# Nanobody mutations on a helical face of a deoR-type HTH protein

The binder covers a largely helical surface of its target, where leucines and a tyrosine sit among acidic and basic side chains. The target is the HTH deoR-type domain-containing protein from Candidatus Paracaedibacter acanthamoebae, and the sequence used may be one domain of it. The binder is a nanobody, which reaches its target mainly through three loops, CDR1 to CDR3. Every structure and every change in binding reported here is computed, not measured.

Target sequence: MPSNQIIKNKKAYYQHLAEASQYSLNITNWIIFFCHLILSVQLDTKDLVQFTLKKARFWTQYSDLLSPRQTKVIKRLFEAGKEGFVGGISAKKYMIIADCSKATATRDLALLVELGCLYQLEGGGRNTRYDLAI

Starting nanobody sequence: QVQLVESGGGLVQAGGSLRLSCAASGSISDIYGTGWYRQAPGKQRELVAVITSRGSIDYADSVEGRSTISSDNAKNTVYLQLSSLKPEDTAVYYCNALMEDEYNPYDRIIYWGQGTQVTVSS

Residues are numbered sequentially along each chain. In the starting model, the nanobody's CDR2 faces the target's Leu111, Glu114 and Leu115, and its Asp58 forms a salt bridge with the target's Arg69. CDR3 covers the target's Gln61, Tyr62 and Leu65, while framework residues Tyr37, Arg45 and Trp112 gather around the target's Asp64. Each step alters the incumbent, the best design so far, and a variant replaces it only if it is predicted to bind better.

## Step 1: Ser56Thr

With Ser56Thr in place, binding is predicted to fall sharply, so the starting design remains the incumbent. Ser56, in CDR2, rests against the target's Leu111 and hydrogen-bonds to Glu114 through both its backbone and its side chain. The variant finds no settled placement on the target. Threonine keeps the hydroxyl and adds only a methyl group, so the contacts do not explain so large a loss.

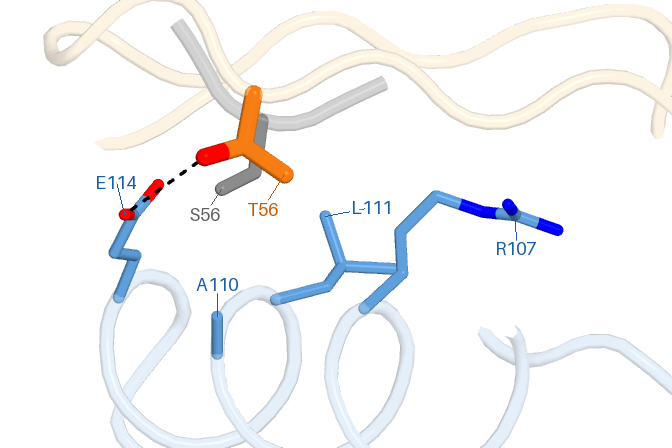
Ser56Thr, with the old side chain in gray, the new one in orange and the target's Arg107, Ala110, Leu111 and Glu114 in blue. The close-ups each come from a single predicted structure, whose polar contacts are dashed; a bond that most other predictions lack is treated as absent in the text.

## Step 2: Thr52Phe

Once Thr52Phe is made, the predicted interaction with the target is badly undermined, and the incumbent stands. Thr52, in CDR2, sits against the target's Leu111, Glu114 and Leu115 and hydrogen-bonds to Glu114. The model gives Phe52 no dependable position. Phenylalanine is much larger and has no hydroxyl, which probably costs the bond to Glu114.

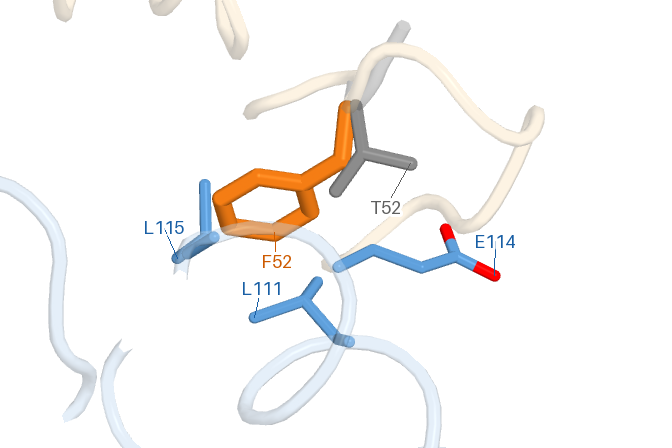
Thr52Phe laid onto the earlier design's pose, near the target's Leu111, Glu114 and Leu115.

## Step 3: Tyr32Glu + Gly33Ala + Asp107Asn + Arg108Tyr

Against the target, Tyr32Glu + Gly33Ala + Asp107Asn + Arg108Tyr makes for a much worse binder, by prediction, and none of it is kept. In CDR1, Tyr32 and Gly33 touch the target only lightly, at Glu114 and Leu115. In CDR3, Asp107 forms a salt bridge with the target's Arg57, and Arg108 lies over Gln61 and Tyr62. No reliable contacts replace these. An acidic Glu32 near the target's Glu114 may contribute through repulsion, but the four mutations cannot be separated.

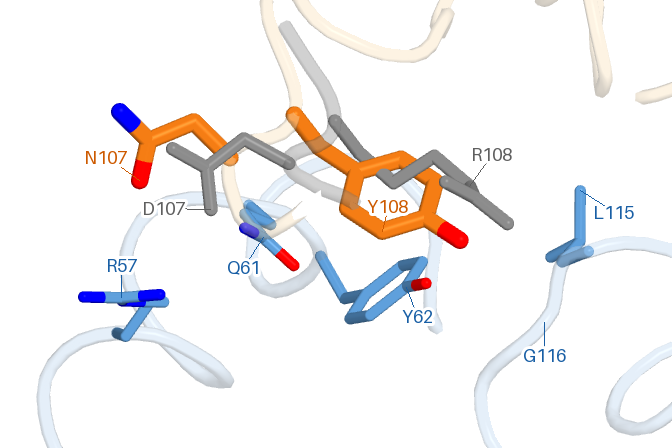
Arg108Tyr and Asp107Asn laid onto the earlier design's pose, near the target's Arg57, Gln61, Tyr62, Leu115 and Gly116.

## Step 4: Arg54Lys + Ile57Ala + Asp107Leu

Against the incumbent, Arg54Lys + Ile57Ala + Asp107Leu is predicted to leave a better binder, and all three mutations are carried forward. In CDR2, Lys54 still lies against the target's Glu114, as Arg54 did, while Ala57 keeps a light touch on Leu111 but loses the one on Arg107. In CDR3, Leu107 gives up the salt bridge with the target's Arg57 for slight contact with Arg57 and Gln61. That salt bridge therefore seems dispensable in this combination, though the source of the gain is unresolved.

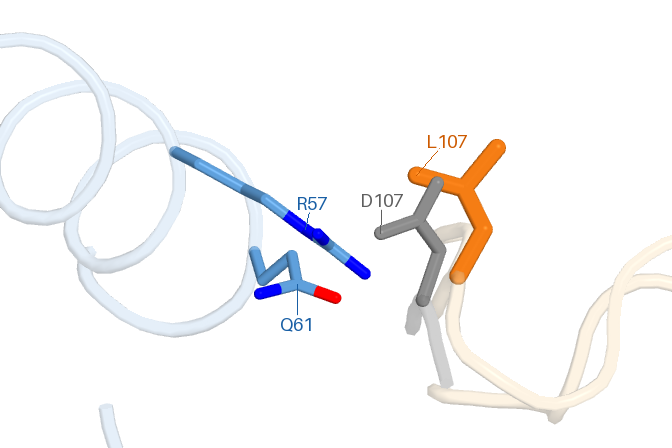
Asp107Leu, near the target's Arg57 and Gln61.

## Step 5: Thr34Leu + Val50Glu + Arg108Ala

Variant Thr34Leu + Val50Glu + Arg108Ala behaves in the model as a severely compromised binder, and the incumbent is unchanged. Thr34 (CDR1) grazes the target's Leu65, and Val50 (CDR2) rests against it. Arg108 (CDR3) now hydrogen-bonds to Gln61 through its backbone and to Tyr62 through its side chain. The variant offers no trustworthy interface to compare. Setting a charged Glu50 against non-polar Leu65 is a plausible fault, but the three mutations came together.

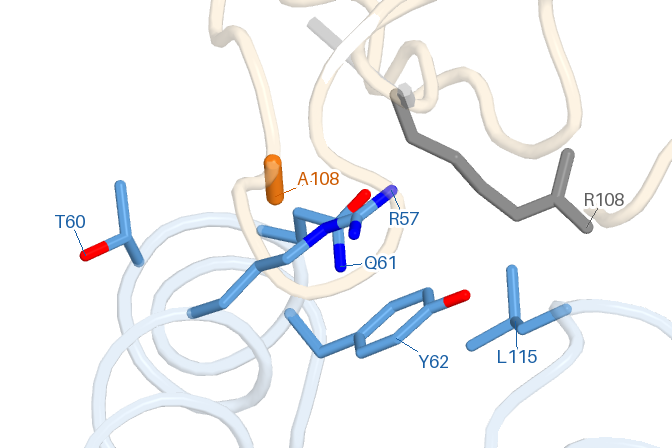
Arg108Ala laid onto the earlier design's pose, near the target's Arg57, Thr60, Gln61, Tyr62 and Leu115.

## Step 6: Thr52Ala

Swapped into the incumbent, the Thr52Ala change is predicted to impair binding severely, and it is dropped. Thr52 still contacts the target's Leu111, Glu114 and Leu115 and hydrogen-bonds to Glu114. With alanine, the modelled complex loses its definite arrangement. Alanine is small enough but lacks the hydroxyl, so the missing hydrogen bond is the likely reason.

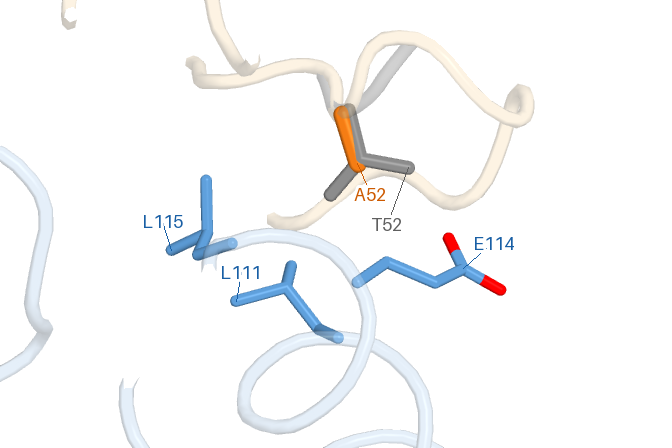
Thr52Ala laid onto the earlier design's pose, near the target's Leu111, Glu114 and Leu115.

## Step 7: Tyr32Glu + Gly55Ser + Asn96Arg + Tyr106Phe

With Tyr32Glu + Gly55Ser + Asn96Arg + Tyr106Phe in place, binding is predicted to drop steeply, and the incumbent holds. Tyr32 and Gly55 (CDR2) both make slight contact around the target's Glu114. Asn96 (CDR3) does the same at Asp64 and Leu65, and Tyr106 has no lasting contact at all. The variant's own contacts cannot be read. Glu32 again brings a negative charge towards Glu114, a possible but unisolated cause.

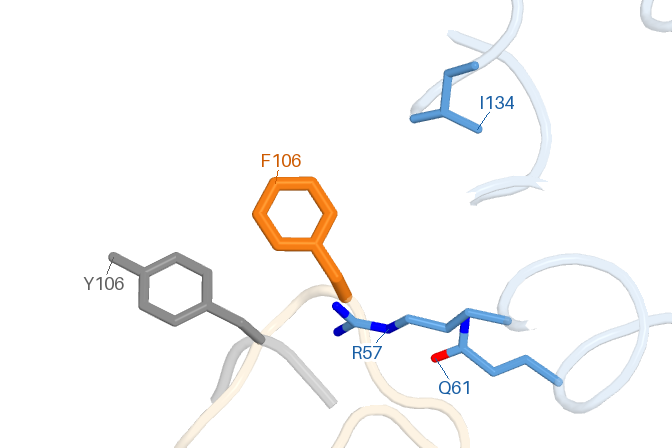
Tyr106Phe laid onto the earlier design's pose, near the target's Arg57, Gln61 and Ile134.

## Step 8: Thr52His

Once Thr52His is made, the interaction with the target is predicted to be heavily undermined, so Thr52 stays. Its hydrogen bond to the target's Glu114 and its contacts with Leu111 and Leu115 have no dependable replacement. Histidine is polar but considerably bulkier than threonine, so size is the likelier problem.

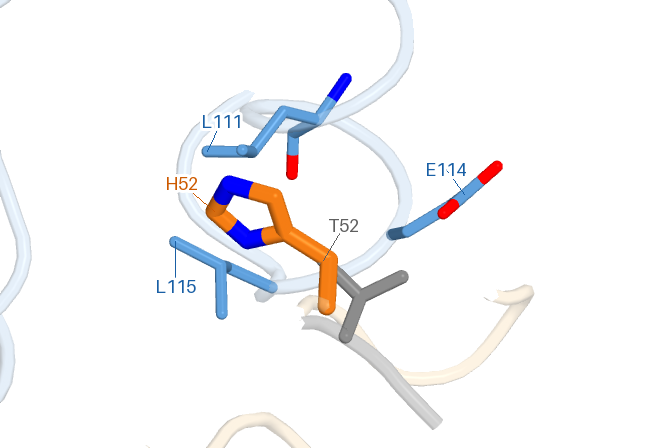
Thr52His laid onto the earlier design's pose, near the target's Leu111, Glu114 and Leu115.

## Step 9: Tyr32Phe + Asp58Glu + Asn96Gln

Against the target, Tyr32Phe + Asp58Glu + Asn96Gln makes for a far worse binder in the predictions, and the incumbent remains. Asp58, in CDR2, forms a salt bridge with the target's Arg69 and hydrogen-bonds to Gln70, despite lying near the like-charged Asp108. Tyr32 and Asn96 contribute only light contacts. The variant settles nowhere definite. Glutamate keeps the charge on a longer side chain, which may fit less well, but no single mutation can be blamed.

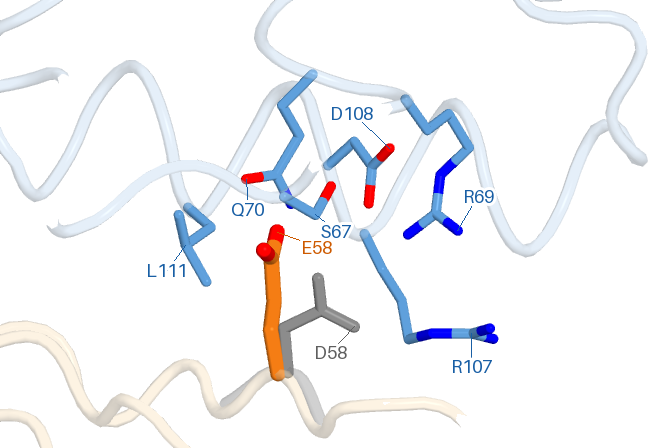
Asp58Glu laid onto the earlier design's pose, near the target's Ser67, Arg69, Gln70, Arg107, Asp108 and Leu111.

## Step 10: Gly33Asp

Against the incumbent, Gly33Asp is predicted to leave a much poorer binder, and glycine is retained. Gly33, in CDR1, only brushes the target's Leu115. The aspartate variant yields no stable placement. Adding a charged side chain beside a non-polar leucine is the probable difficulty.

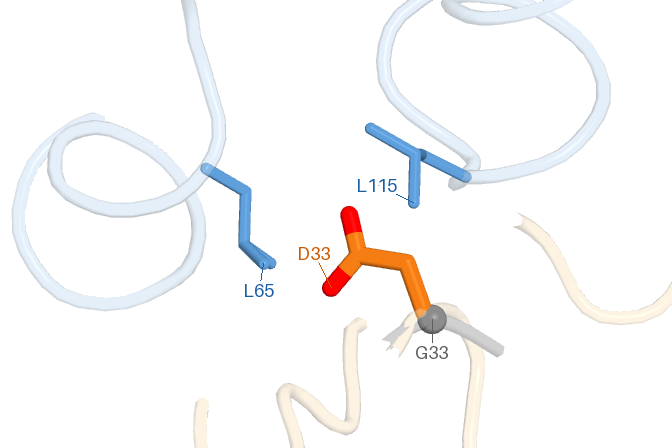
Gly33Asp laid onto the earlier design's pose, near the target's Leu65 and Leu115.

## Step 11: Tyr32Trp + Thr34Val + Val50Leu + Asp58His

Variant Tyr32Trp + Thr34Val + Val50Leu + Asp58His behaves, by computation, as a gravely weakened binder, and nothing is carried over. Val50 and Thr34 meet the target's Leu65, Tyr32 lightly touches Glu114 and Leu115, and Asp58 holds Arg69 and Gln70. None of these contacts can be traced in the variant. Histidine lacks aspartate's negative charge, so losing the salt bridge with Arg69 may matter, but the mutations are not separated.

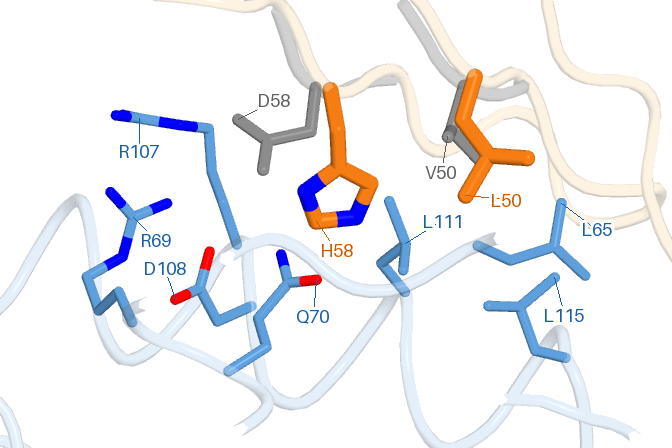
Asp58His and Val50Leu laid onto the earlier design's pose, near the target's Leu65, Arg69, Gln70, Arg107, Asp108, Leu111 and Leu115.

## Step 12: Ser56Val

Swapped into the incumbent, the Ser56Val change is expected to impair binding greatly, and serine stays. In this background, Ser56 rests against the target's Leu111 and hydrogen-bonds to Glu114 through its side chain. The valine variant has no clear pose. Valine cannot make that side-chain hydrogen bond, which probably accounts for much of the loss.

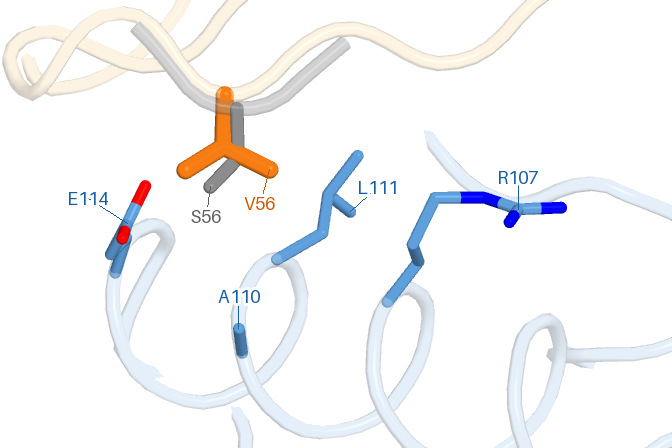
Ser56Val laid onto the earlier design's pose, near the target's Arg107, Ala110, Leu111 and Glu114.

## Step 13: Tyr32Leu

With Tyr32Leu in place, binding is predicted to rise, and the mutation joins the incumbent. Tyr32, in CDR1, has only slight contact with the target's Glu114 and Leu115, and Leu32 touches the same two residues just as lightly. The contacts do not explain the gain.

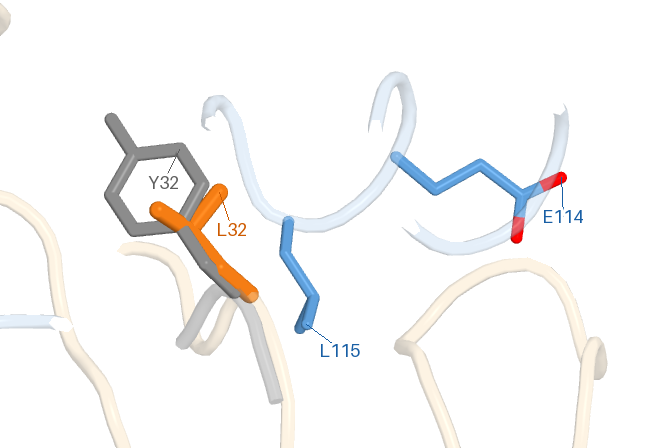
Tyr32Leu, near the target's Glu114 and Leu115.

## Step 14: Ser56Thr + Glu100Arg + Glu102Pro + Ile110Met

Once Ser56Thr + Glu100Arg + Glu102Pro + Ile110Met is made, the predicted interaction with the target is strengthened, and all four mutations are carried forward. Thr56 preserves the contact with the target's Leu111 and the hydrogen bond to Glu114. In CDR3, residues 100 and 102 have no steady target contact before or after, while residue 110 moves from Gln61 to Leu65. Non-polar Met110 may suit that leucine, but the gain belongs to the group. Ser56Thr fared badly alone in the starting design, so its effect appears to depend on its surroundings.

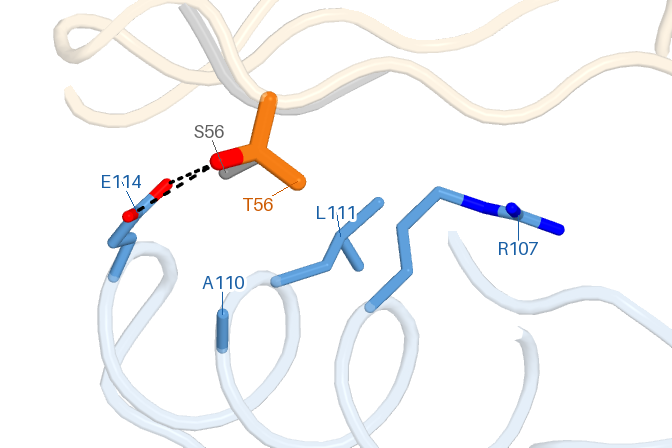
Ser56Thr, near the target's Arg107, Ala110, Leu111 and Glu114.

## Step 15: Thr52Ile + Thr56Ser + Arg108Pro

Against the target, Thr52Ile + Thr56Ser + Arg108Pro makes for a drastically worse predicted binder, and the incumbent stands. Thr52 and Thr56 both hydrogen-bond to the target's Glu114, and Arg108 bonds to Gln61 and Tyr62. The variant retains no interpretable interface. Isoleucine has no hydroxyl for Glu114, a likely contributor, although the other two mutations may also matter.

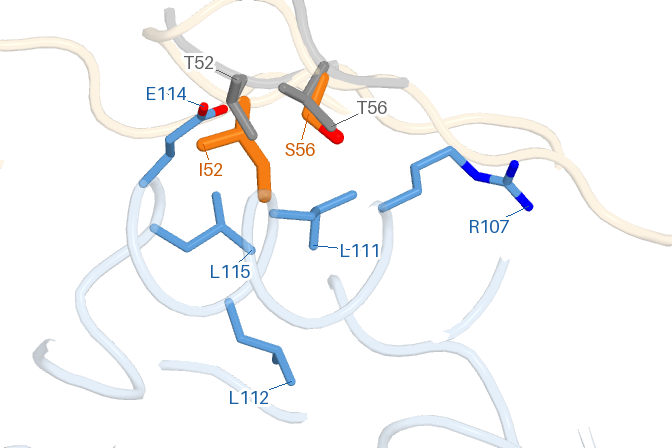
Thr52Ile and Thr56Ser laid onto the earlier design's pose, near the target's Arg107, Leu111, Leu112, Glu114 and Leu115.

## Step 16: Leu32Ile + Thr52Val + Met110Pro

Against the incumbent, Leu32Ile + Thr52Val + Met110Pro is predicted to leave a far poorer binder, and it is not adopted. Leu32 touches the target's Glu114 and Leu115 lightly, Thr52 hydrogen-bonds to Glu114, and Met110 lies against Leu65. The model finds no firm position for their replacements. Valine is close to threonine in size but lacks its hydroxyl, which fits the loss without proving its cause.

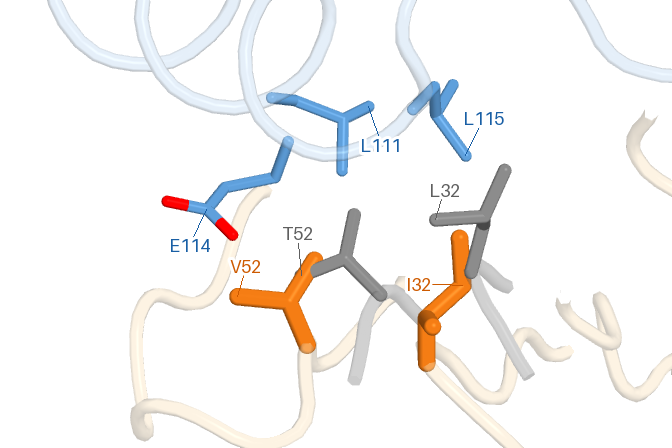
Thr52Val and Leu32Ile, near the target's Leu111, Glu114 and Leu115.

## The best design

The overall best is the design reached in Step 14, which combines the mutations adopted in Steps 4, 13 and 14. It is predicted to bind far better than the starting nanobody.

Final nanobody sequence: QVQLVESGGGLVQAGGSLRLSCAASGSISDILGTGWYRQAPGKQRELVAVITSKGTADYADSVEGRSTISSDNAKNTVYLQLSSLKPEDTAVYYCNALMRDPYNPYLRIMYWGQGTQVTVSS

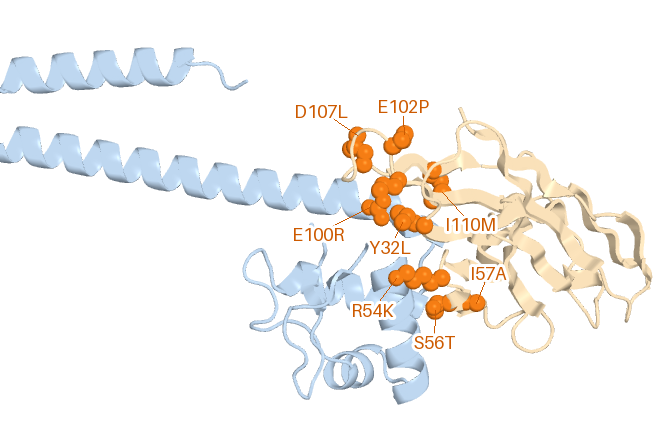
The whole final complex, with the target in pale blue, the binder in pale orange and the side chains that differ from the start as orange spheres.

## What this target wants from a binder

The predictions favor a CDR2 that answers the target's Glu114 with small hydroxyl side chains. Position 52 gives the clearest lesson: threonine is kept, while phenylalanine, alanine and histidine each fail alone, and isoleucine and valine fail in combinations. Both compact size and a hydroxyl seem to be needed. Position 56 also favors a hydroxyl over valine, with the choice between serine and threonine depending on the rest of the design. A positive side chain at position 54 suits Glu114, as either arginine or lysine.

Aspartate at position 58 is worth keeping for the target's Arg69 and Gln70, though its replacements were never tested alone. The same caution applies to Arg108, which meets Gln61 and Tyr62, and to Val50, which faces Leu65. Non-polar side chains at positions 98 and 110 also suit the patch around Leu65.

In CDR1, leucine is favored at position 32 and glycine at position 33, where aspartate is predicted to be very harmful. The salt bridge from Asp107 to the target's Arg57 looks expendable. The main things to avoid are bulk or a missing hydroxyl at position 52, a missing hydroxyl at position 56, and, more tentatively, added negative charge near Glu114 or the target's leucines.